# Reading a nanobody interface with RelE, side chain by side chain

The target was RelE, the mRNA-degrading endonuclease of a RelBE toxin-antitoxin system from Actinomycetes, and the binder was a 124-residue nanobody (VHH).

Target sequence: MSTPEHGHDEEQRQPYTLTLRRPARRALAEELPLEAAIAVGELLSGDLLTSPRRVGKRLYPPLDHLYSARRGEYRILYEINDHTRTVTVASIRHRRDAYHT

Starting nanobody: EVQLLESGGGEVQPGGSLRLSCAASGFTFGNYIMSWYRQAPGKQREWVSIILPIGTALYAESVKGRFTISRDNAKNTLYLQMSSLRAEDTAVYYCARFEKGRGGRPAPLDNLYWGQGTLVTVKP

Structure prediction before any mutation:
């Protein structure tokens, strides 16, 4: 159990700022069914910003600058920039062909 | 105790505008996904819009371009600016708060906290 201390825990616990690239913004606003949009939206507003490395899995080299998280039938691809403290979501994609066909 | 109190409903002519408000209390408003739903007479309650804590907004197709959801986290207030209103927009409008997910589990989608609703009537 970690205990907050001056300065140290604040740096480790400061949430990241979210940025959505155009494909992800379009998917969230226009393509996802309501239930999926809510589930993904909660992730994007919550744990993704406080614990981006815990909520997803880093991809294998040479794509290991990317992370992938899942909500339902959707996969969220994102990058983490610790210098700017920004999580950038590159895409939100349905796995419909893998599950339904 | 969580409370959501809608206001701003009323009668309006077609093409008119209304601004709905929802005063929230009893929880940390800025941390929650907030939403508007509506229920027309004889129909099931339907989703209108959601807004994320970070301000990203989503809309049902039937209201895109005409309605704007917004939030003021300093005032714990959710808004719906409605314009170009039509007869089919007549409904009771509800403010709703989604529950948060925990431990990597998504929020339950059938467990919203609802306001009491405010009636919007667009005259034919």
């Amino acid at each position: 159990m970690s205990t907050p201390e001056h300065g140290h825990d604040e740096e480790q616990r400061q949430p990241y700022t979210l940025t959505l690239r155009r494909p992800a913004r379009r998917a969230l606003a226009e393509e996802l069914p309501l239930e999926a949009a809510i589930a993904v939206g909660e992730l994007l507003s919550g744990d993704l910003l406080t614990s981006p490395r815990r909520v997803g899995k880093r991809l294998y080299p040479p794509l290991d600058h990317l992370y992938s998280a899942r909500r339902g039938e959707y996969r969220i691809l994102y990058e983490i920039n610790d210098h700017t403290r920004t999580v950038t979501v590159a895409s939100i994609r349905h796995r419909r062909d893998a599950y339904h066909t | 105790e969580v409370q959501l109190l809608e206001s701003g409903g009323g009668e309006v002519q077609p093409g008119g505008s209304l601004r709905l408000s929802c005063a929230a209390s009893g929880f940390t408003f800025g941390n929650y996904i907030m939403s508007w739903y509506r229920q027309a007479p004889g129909k099931q309650r339907e989703w209108v819009s959601i807004i994320l804590p970070i301000g990203t907004a989503l809309y049902a197709e039937s209201v895109k371009g005409r309605f704007t959801i917004s939030r003021d986290n300093a005032k714990n207030t959710l808004y719906l600016q409605m314009s170009s209103l039509r007869a089919e927009d007549t409904a009771v409008y509800y403010c709703a708060r989604f529950e948060k997910g925990r431990g990597g589990r998504p929020a339950p989608l059938d467990n919203l906290y609802w306001g009491q609703g405010t009636l919007v009537t667009v005259k034919p």

The modeled site on RelE combined strand residues Leu18 and Leu20 with helical residues Leu28, Ala29, Leu34, Glu35, Ala37, Ile38, Ala39, Gly41, Glu42, Leu44 and Ser45. Numbering runs sequentially along each chain and follows no antibody scheme.

All structures were computed, and every outcome is a prediction from scoring a modeled interface, not a measurement. Each mutant was made from, and compared with, the best design up to that point, called the baseline. Substitutions always refer to the nanobody, whose binding loops are CDR1, CDR2 and CDR3.

## 1. Leu52Asn/Gly104Gln

Pairing Leu52Asn in CDR2 with Gly104Gln in CDR3 gave a predicted loss. One substitution made a hydrophobic position polar, and the other removed a flexible glycine. Neither the start nor the mutant could be placed reliably on RelE, so contacts offered no explanation. The start remained the baseline.

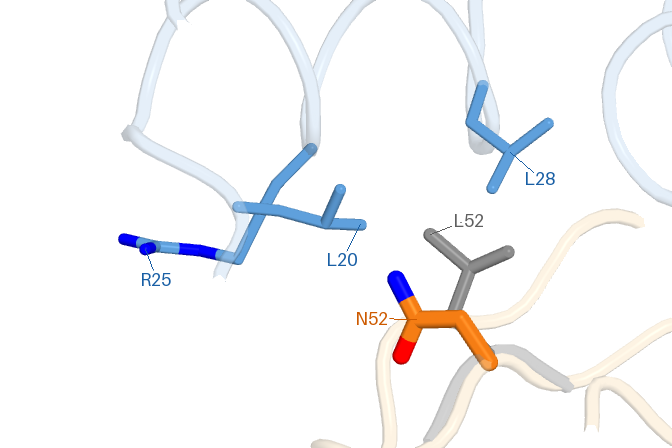
Leu52Asn, with the old binder laid onto the new pose, showing the old side chain in gray, the new one in orange and RelE Leu20, Arg25 and Leu28 in blue. These views use one predicted model apiece and draw its polar contacts as dashes; the text goes by what most predictions agree on, which may be fewer bonds.

## 2. Leu58Phe

Leu58Phe in CDR2 left predicted affinity about the same. The binding pose was still uncertain, so there was no telling what the aromatic ring touched, and the substitution was not kept.

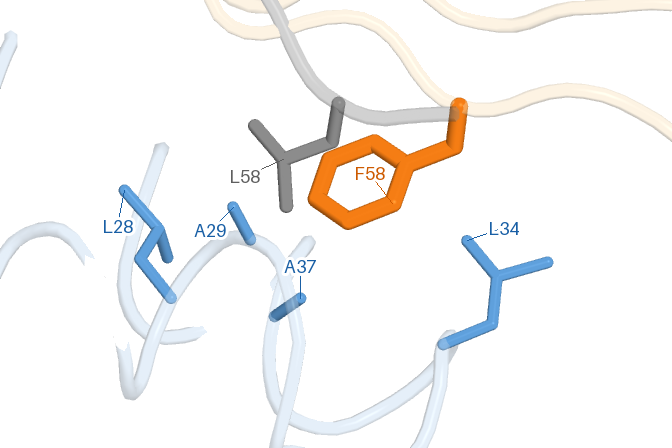
Leu58Phe with RelE Leu28, Ala29, Leu34 and Ala37.

## 3. Lys100His

The CDR3 mutant Lys100His was inferior by the score. It traded a long, positively charged side chain for a shorter, mostly neutral ring. Without a dependable pose, the loss could not be tied to any contact, and lysine stayed.

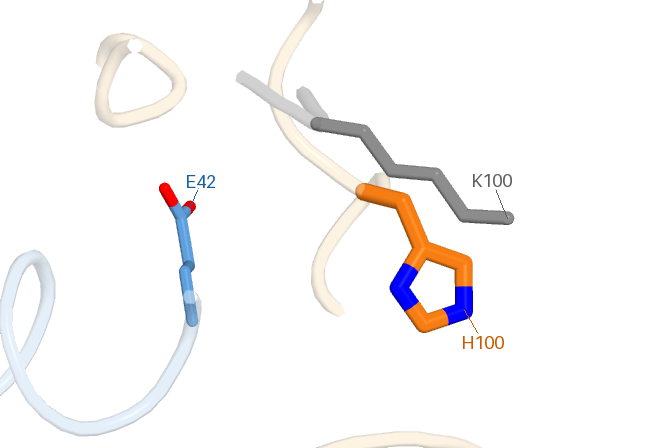
Lys100His with RelE Glu42.

## 4. Leu52Arg

Predicted affinity decreased with Leu52Arg. This time position 52 changed alone, suggesting that a long, charged side chain suited it less well than leucine. The placement on RelE was too uncertain to say why, and the baseline held.

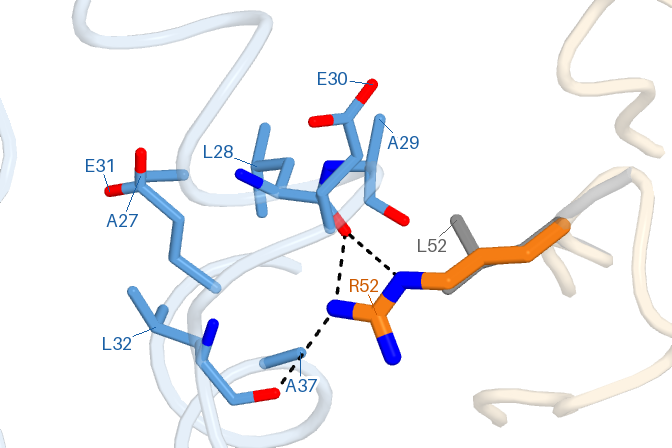
Leu52Arg, with the old binder overlaid on the new pose, alongside RelE Ala27 through Leu32 and Ala37.

## 5. Leu52Tyr

Leu52Tyr produced a predicted loss and was set aside. Tyrosine offers plenty of nonpolar surface, but it is broader and stiffer than leucine and ends in a hydroxyl. Shape or polarity may have mattered, though there was again no trustworthy pose to check.

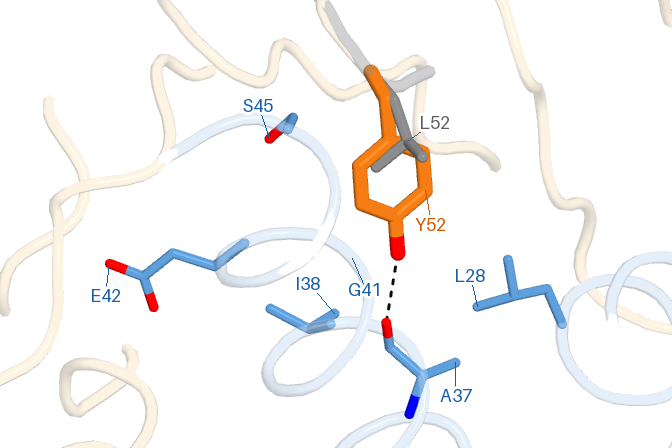
Leu52Tyr with RelE Leu28, Ala37, Ile38, Gly41, Glu42 and Ser45.

## 6. Pro53Val

Pro53Val in CDR2 brought a large predicted gain and became the baseline. The nanobody now took up a well-defined pose, with Val53 resting against RelE Ser45.

That contact seems too modest to explain so large a change. Proline restricts the backbone and lacks an amide hydrogen, so a plausible inference is that valine let CDR2 adopt a shape that presented its other side chains better.

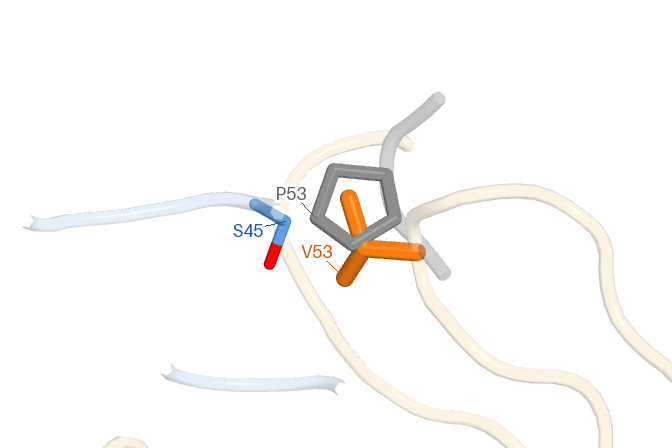
Pro53Val with RelE Ser45.

## 7. Gly101Tyr

With Gly101Tyr in CDR3, predicted affinity was essentially unchanged. The backbone of Gly101 had formed a hydrogen bond to RelE Glu42, whereas tyrosine packed against that glutamate. The nanobody's Ile33 also gained packing there, while its Ala107 lost a backbone hydrogen bond to the same residue. Added packing and lost hydrogen bonding may have roughly canceled out. Glycine was retained.

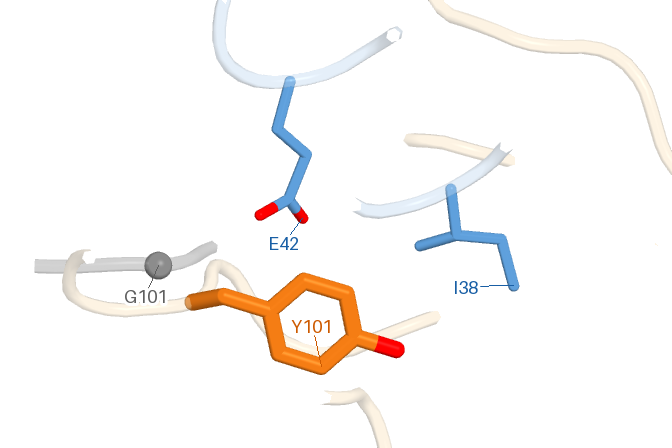
Gly101Tyr with RelE Ile38 and Glu42.

## 8. Ile54Leu

Ile54Leu in CDR2 was far inferior by the score. Isoleucine had nestled against RelE Leu18, Leu28, Leu44 and Ser45, spanning strand and helical parts of the site. Leucine kept only the contact with Ser45.

The two side chains are isomers of similar hydrophobicity, but isoleucine branches closer to the backbone. The result suggests that this cluster of target leucines called for a particular shape as well as a nonpolar surface. Ile54 stayed.

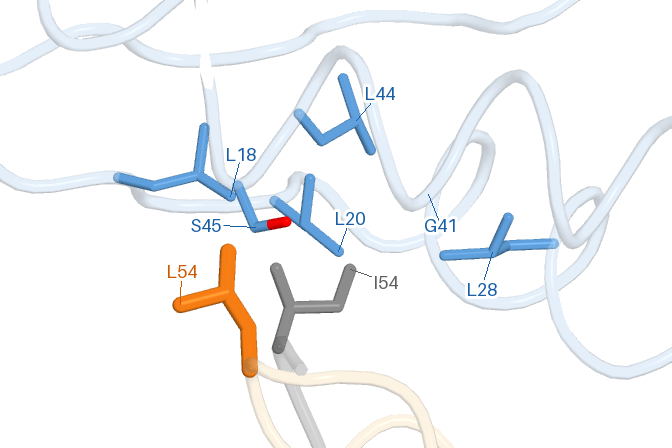
Ile54Leu with RelE Leu18, Leu20, Leu28, Gly41, Leu44 and Ser45.

## 9. Phe98Trp

Predicted affinity decreased sharply with Phe98Trp in CDR3. Both rings lay against RelE Ile38, so the contacts did not account for the drop. The larger indole may have been hard to accommodate among the surrounding side chains, and the baseline kept phenylalanine.

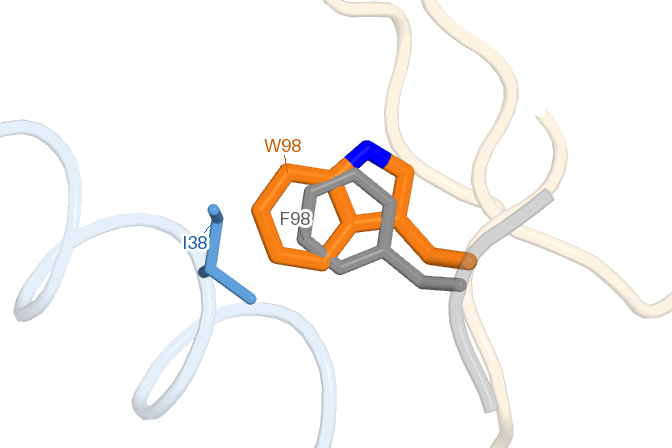
Phe98Trp with RelE Ile38.

## 10. Ile33Arg

Ile33Arg in CDR1 led to a predicted loss. Isoleucine had only grazed RelE Ile38, while arginine packed against it and formed a salt bridge with RelE Glu42.

Elsewhere, however, the nanobody's Ile50 came away from target Leu34, its Phe98 left target Ile38, and its Gly101 lost the backbone hydrogen bond to target Glu42. Making room for an attractive charge pair apparently cost more than the pair returned, and the mutant was dropped.

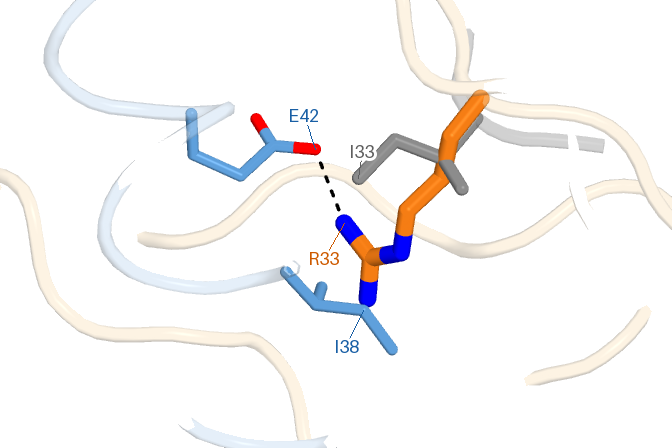
Ile33Arg with RelE Ile38 and Glu42.

## 11. Ile33Leu

The Ile33Leu mutant was inferior to the baseline by the score. Leucine turned a glancing contact with RelE Ile38 into fuller packing, which leaves the loss unexplained. As with arginine, closer contact from this position did not mean a better prediction, and Ile33 remained.

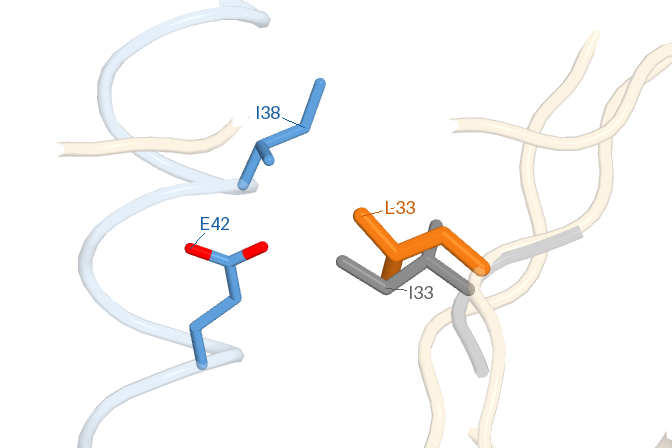
Ile33Leu with RelE Ile38 and Glu42.

## 12. Leu58Ile/Pro108Ser

With Leu58Ile in CDR2 and Pro108Ser in CDR3, predicted affinity increased, and both were carried forward. Leu58 had brushed RelE Leu28, Ala29, Leu34 and Ala37, whereas Ile58 settled against Leu34. Position 108 made no lasting target contact as either proline or serine. Around RelE Glu42, the nanobody gained packing from Ile33 and lost the backbone hydrogen bond from Gly101.

Firmer hydrophobic packing at position 58 could have helped, as could a less constrained CDR3. Neither substitution was tested alone, so the credit belongs to the pair.

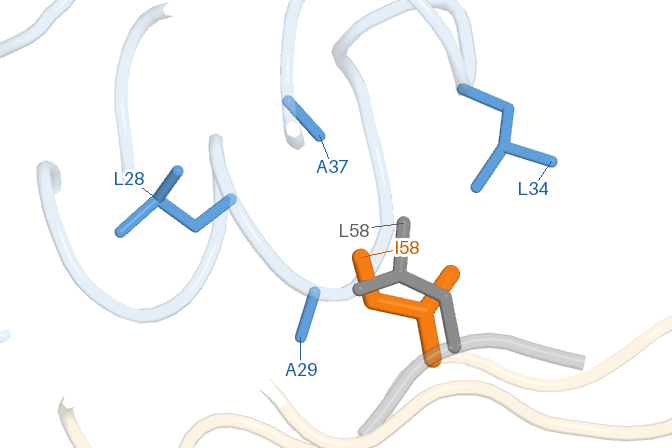
Leu58Ile with RelE Leu28, Ala29, Leu34 and Ala37.

## 13. Leu52Gln

Leu52Gln resulted in a predicted loss and was not adopted. Leucine had packed against RelE Ile38, and glutamine instead made a hydrogen bond to the backbone of RelE Ala37. At target Glu42, the nanobody's Gly101 regained its hydrogen bond while its Ile33 lost packing.

The polar contacts seemingly did not repay the lost nonpolar ones. A preference for a medium-sized aliphatic side chain at position 52 would also fit the earlier arginine, tyrosine and asparagine mutants, although their poses were uncertain and asparagine came with a second substitution.

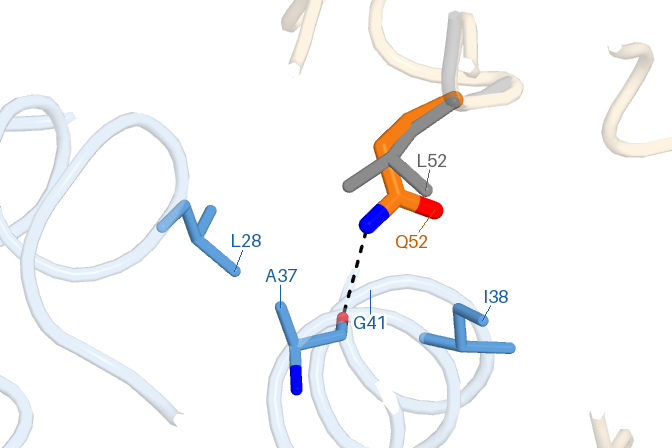
Leu52Gln with RelE Leu28, Ala37, Ile38 and Gly41.

## 14. Val53Pro/Pro106Arg

Combining Val53Pro in CDR2 with Pro106Arg in CDR3 caused a large predicted loss. Proline at 53 still met RelE Ser45, but neighboring Ile54 no longer did. The nanobody's Ile33 also lost packing on target Glu42, while its Ile58 picked up target Leu28. At position 106, proline had lightly touched RelE Glu42 and Arg71, and arginine only skimmed Glu42.

The two effects cannot be separated here. Still, the large predicted gain from Pro53Val alone makes the returning proline a likely contributor, perhaps by shifting Ile54. Neither substitution was kept.

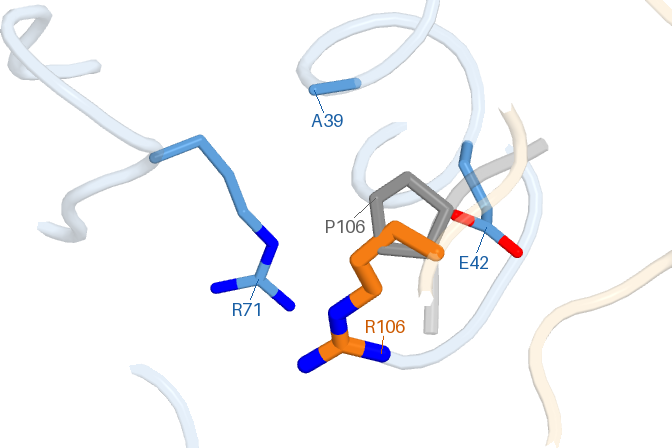
Pro106Arg with RelE Ala39, Glu42 and Arg71.

## 15. Ile54Gln/Ala107Leu

The double mutant Ile54Gln/Ala107Leu was inferior by the score. In this baseline, Ile54 lay against RelE Leu18, Leu44 and Ser45, and glutamine retained only Leu18. In CDR3, Ala107Leu exchanged a backbone hydrogen bond to RelE Glu42 for packing on RelE Leu34, Glu35 and Ile38. Meanwhile, nanobody Leu109 lost target Ile38, and nanobody Ile33 lost target Glu42.

A polar amide probably suited the target's leucines poorly, and Leu107 may have competed with Leu109 for the same surface. Either could have contributed, and the baseline stood.

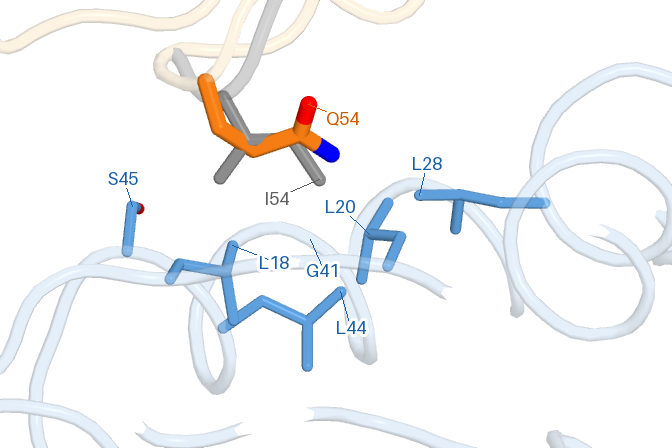
Ile54Gln with RelE Leu18, Leu20, Leu28, Gly41, Leu44 and Ser45.

## 16. Ala57Leu

Ala57Leu in CDR2 was superior by the score and became the baseline. Alanine and leucine both made only marginal contact with RelE Ala29, so direct packing did not explain the gain. The larger side chain might have steadied the loop between Thr56 and Ile58, but that is conjecture.

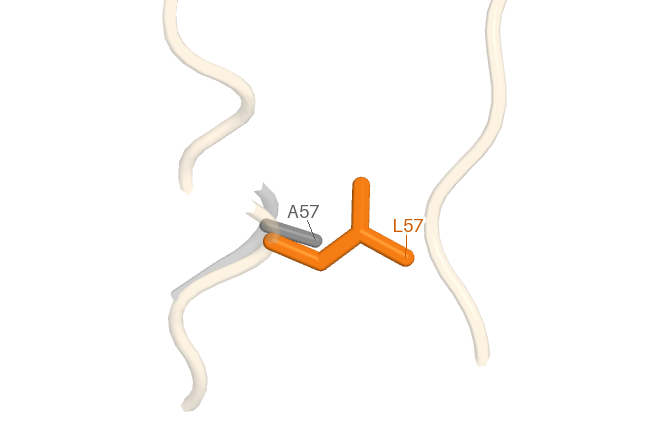
Ala57Leu, with no RelE residue close enough to be drawn.

## 17. Ile33Glu

Ile33Glu decreased predicted affinity. Isoleucine had sat at the fringe of RelE Ile38 and Glu42, and glutamate made similarly faint contact with RelE Gly41 and Glu42. The nanobody's Ile50 shifted from target Leu34 to Ile38, and its Ile58 from target Leu34 to Ala29. Its Leu109 lost target Ile38, although its Gly101 gained a backbone hydrogen bond to target Glu42.

Repulsion between the glutamates may have unsettled the interface. Charge cannot be the whole story at position 33, though, since arginine and leucine also gave predicted losses. Isoleucine, which stayed, may simply have fitted best among its neighbors.

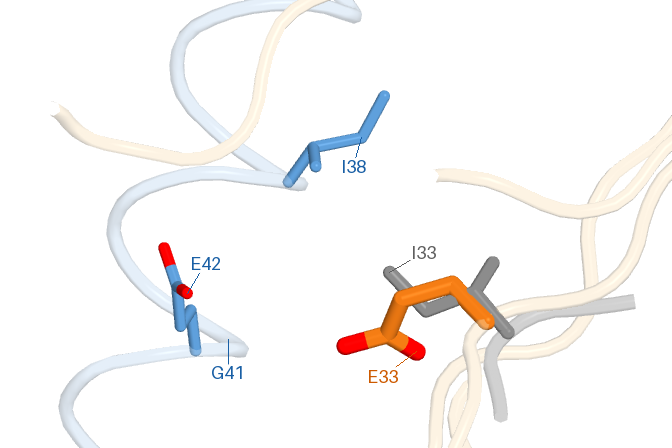
Ile33Glu with RelE Ile38, Gly41 and Glu42.

## 18. Ala107Arg

Ala107Arg in CDR3 gave a predicted loss and was discarded. Alanine had been in light contact with RelE Ile38 and Glu42, while arginine found no stable partner on the target. The nanobody's Leu109 also lost its packing against RelE Leu34 and Ile38. Leu109 had given up contact in the Leu107 mutant too, which suggests that bulk at position 107 disturbed this part of the loop.

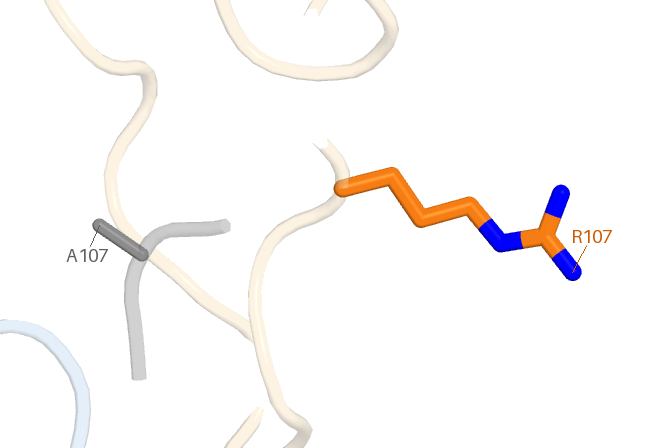
Ala107Arg, with the old binder overlaid on the new pose and no RelE residue near enough to be drawn.

## The best design

Mutant 16 was the best overall, carrying Pro53Val/Ala57Leu/Leu58Ile/Pro108Ser. It was far superior to the start by the score, and its interface was predicted with confidence.

Final nanobody: EVQLLESGGGEVQPGGSLRLSCAASGFTFGNYIMSWYRQAPGKQREWVSIILVIGTLIYAESVKGRFTISRDNAKNTLYLQMSSLRAEDTAVYYCARFEKGRGGRPASLDNLYWGQGTLVTVKP

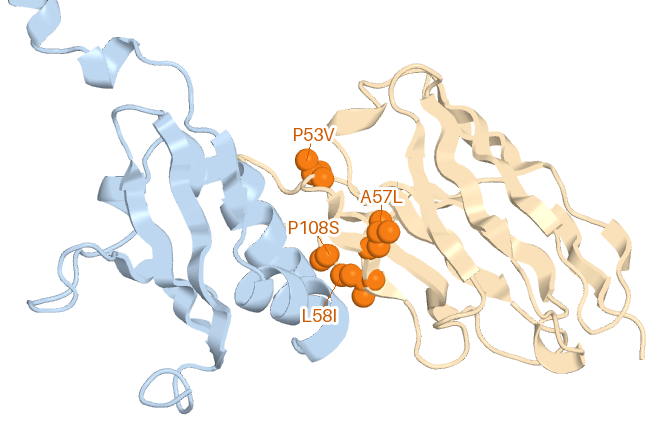
The whole final complex, with RelE in pale blue, the nanobody in pale orange and the side chains that differ from the start as orange spheres.

## What RelE wants from a binder

The predictions favor a largely hydrophobic interface with a closely fitted CDR2. They favor isoleucine at nanobody position 54, against target Leu18, Leu44 and Ser45, and leucine at 52, against target Ile38. Between them, valine at 53 meets target Ser45 and is strongly preferred to proline. The nanobody's Thr56 covers target Leu28 and Ala29, while its Ile50, Ile58 and framework Trp47 gather around target Leu34.

In CDR3, Phe98 rests on target Ile38, Pro106 on target Ala39, and Leu109 across target Leu34, Glu35 and Ile38. Nanobody positions 47, 50, 56 and 109 were never varied, so their roles rest on modeled contacts alone, and Ile58 was favored only in company with Ser108. At the margins, the predictions favor isoleucine at 33, leucine at 57 and a small residue at 107.

The changes to avoid, by these predictions, are proline at 53, polar, charged or aromatic replacements at 52, tryptophan at 98, and charge at 33. Even swapping isoleucine for leucine was disfavored at 33, and strongly so at 54. A new salt bridge or hydrogen bond deserves a look at what it displaces: at positions 33 and 52, the predictions favored keeping the existing nonpolar packing.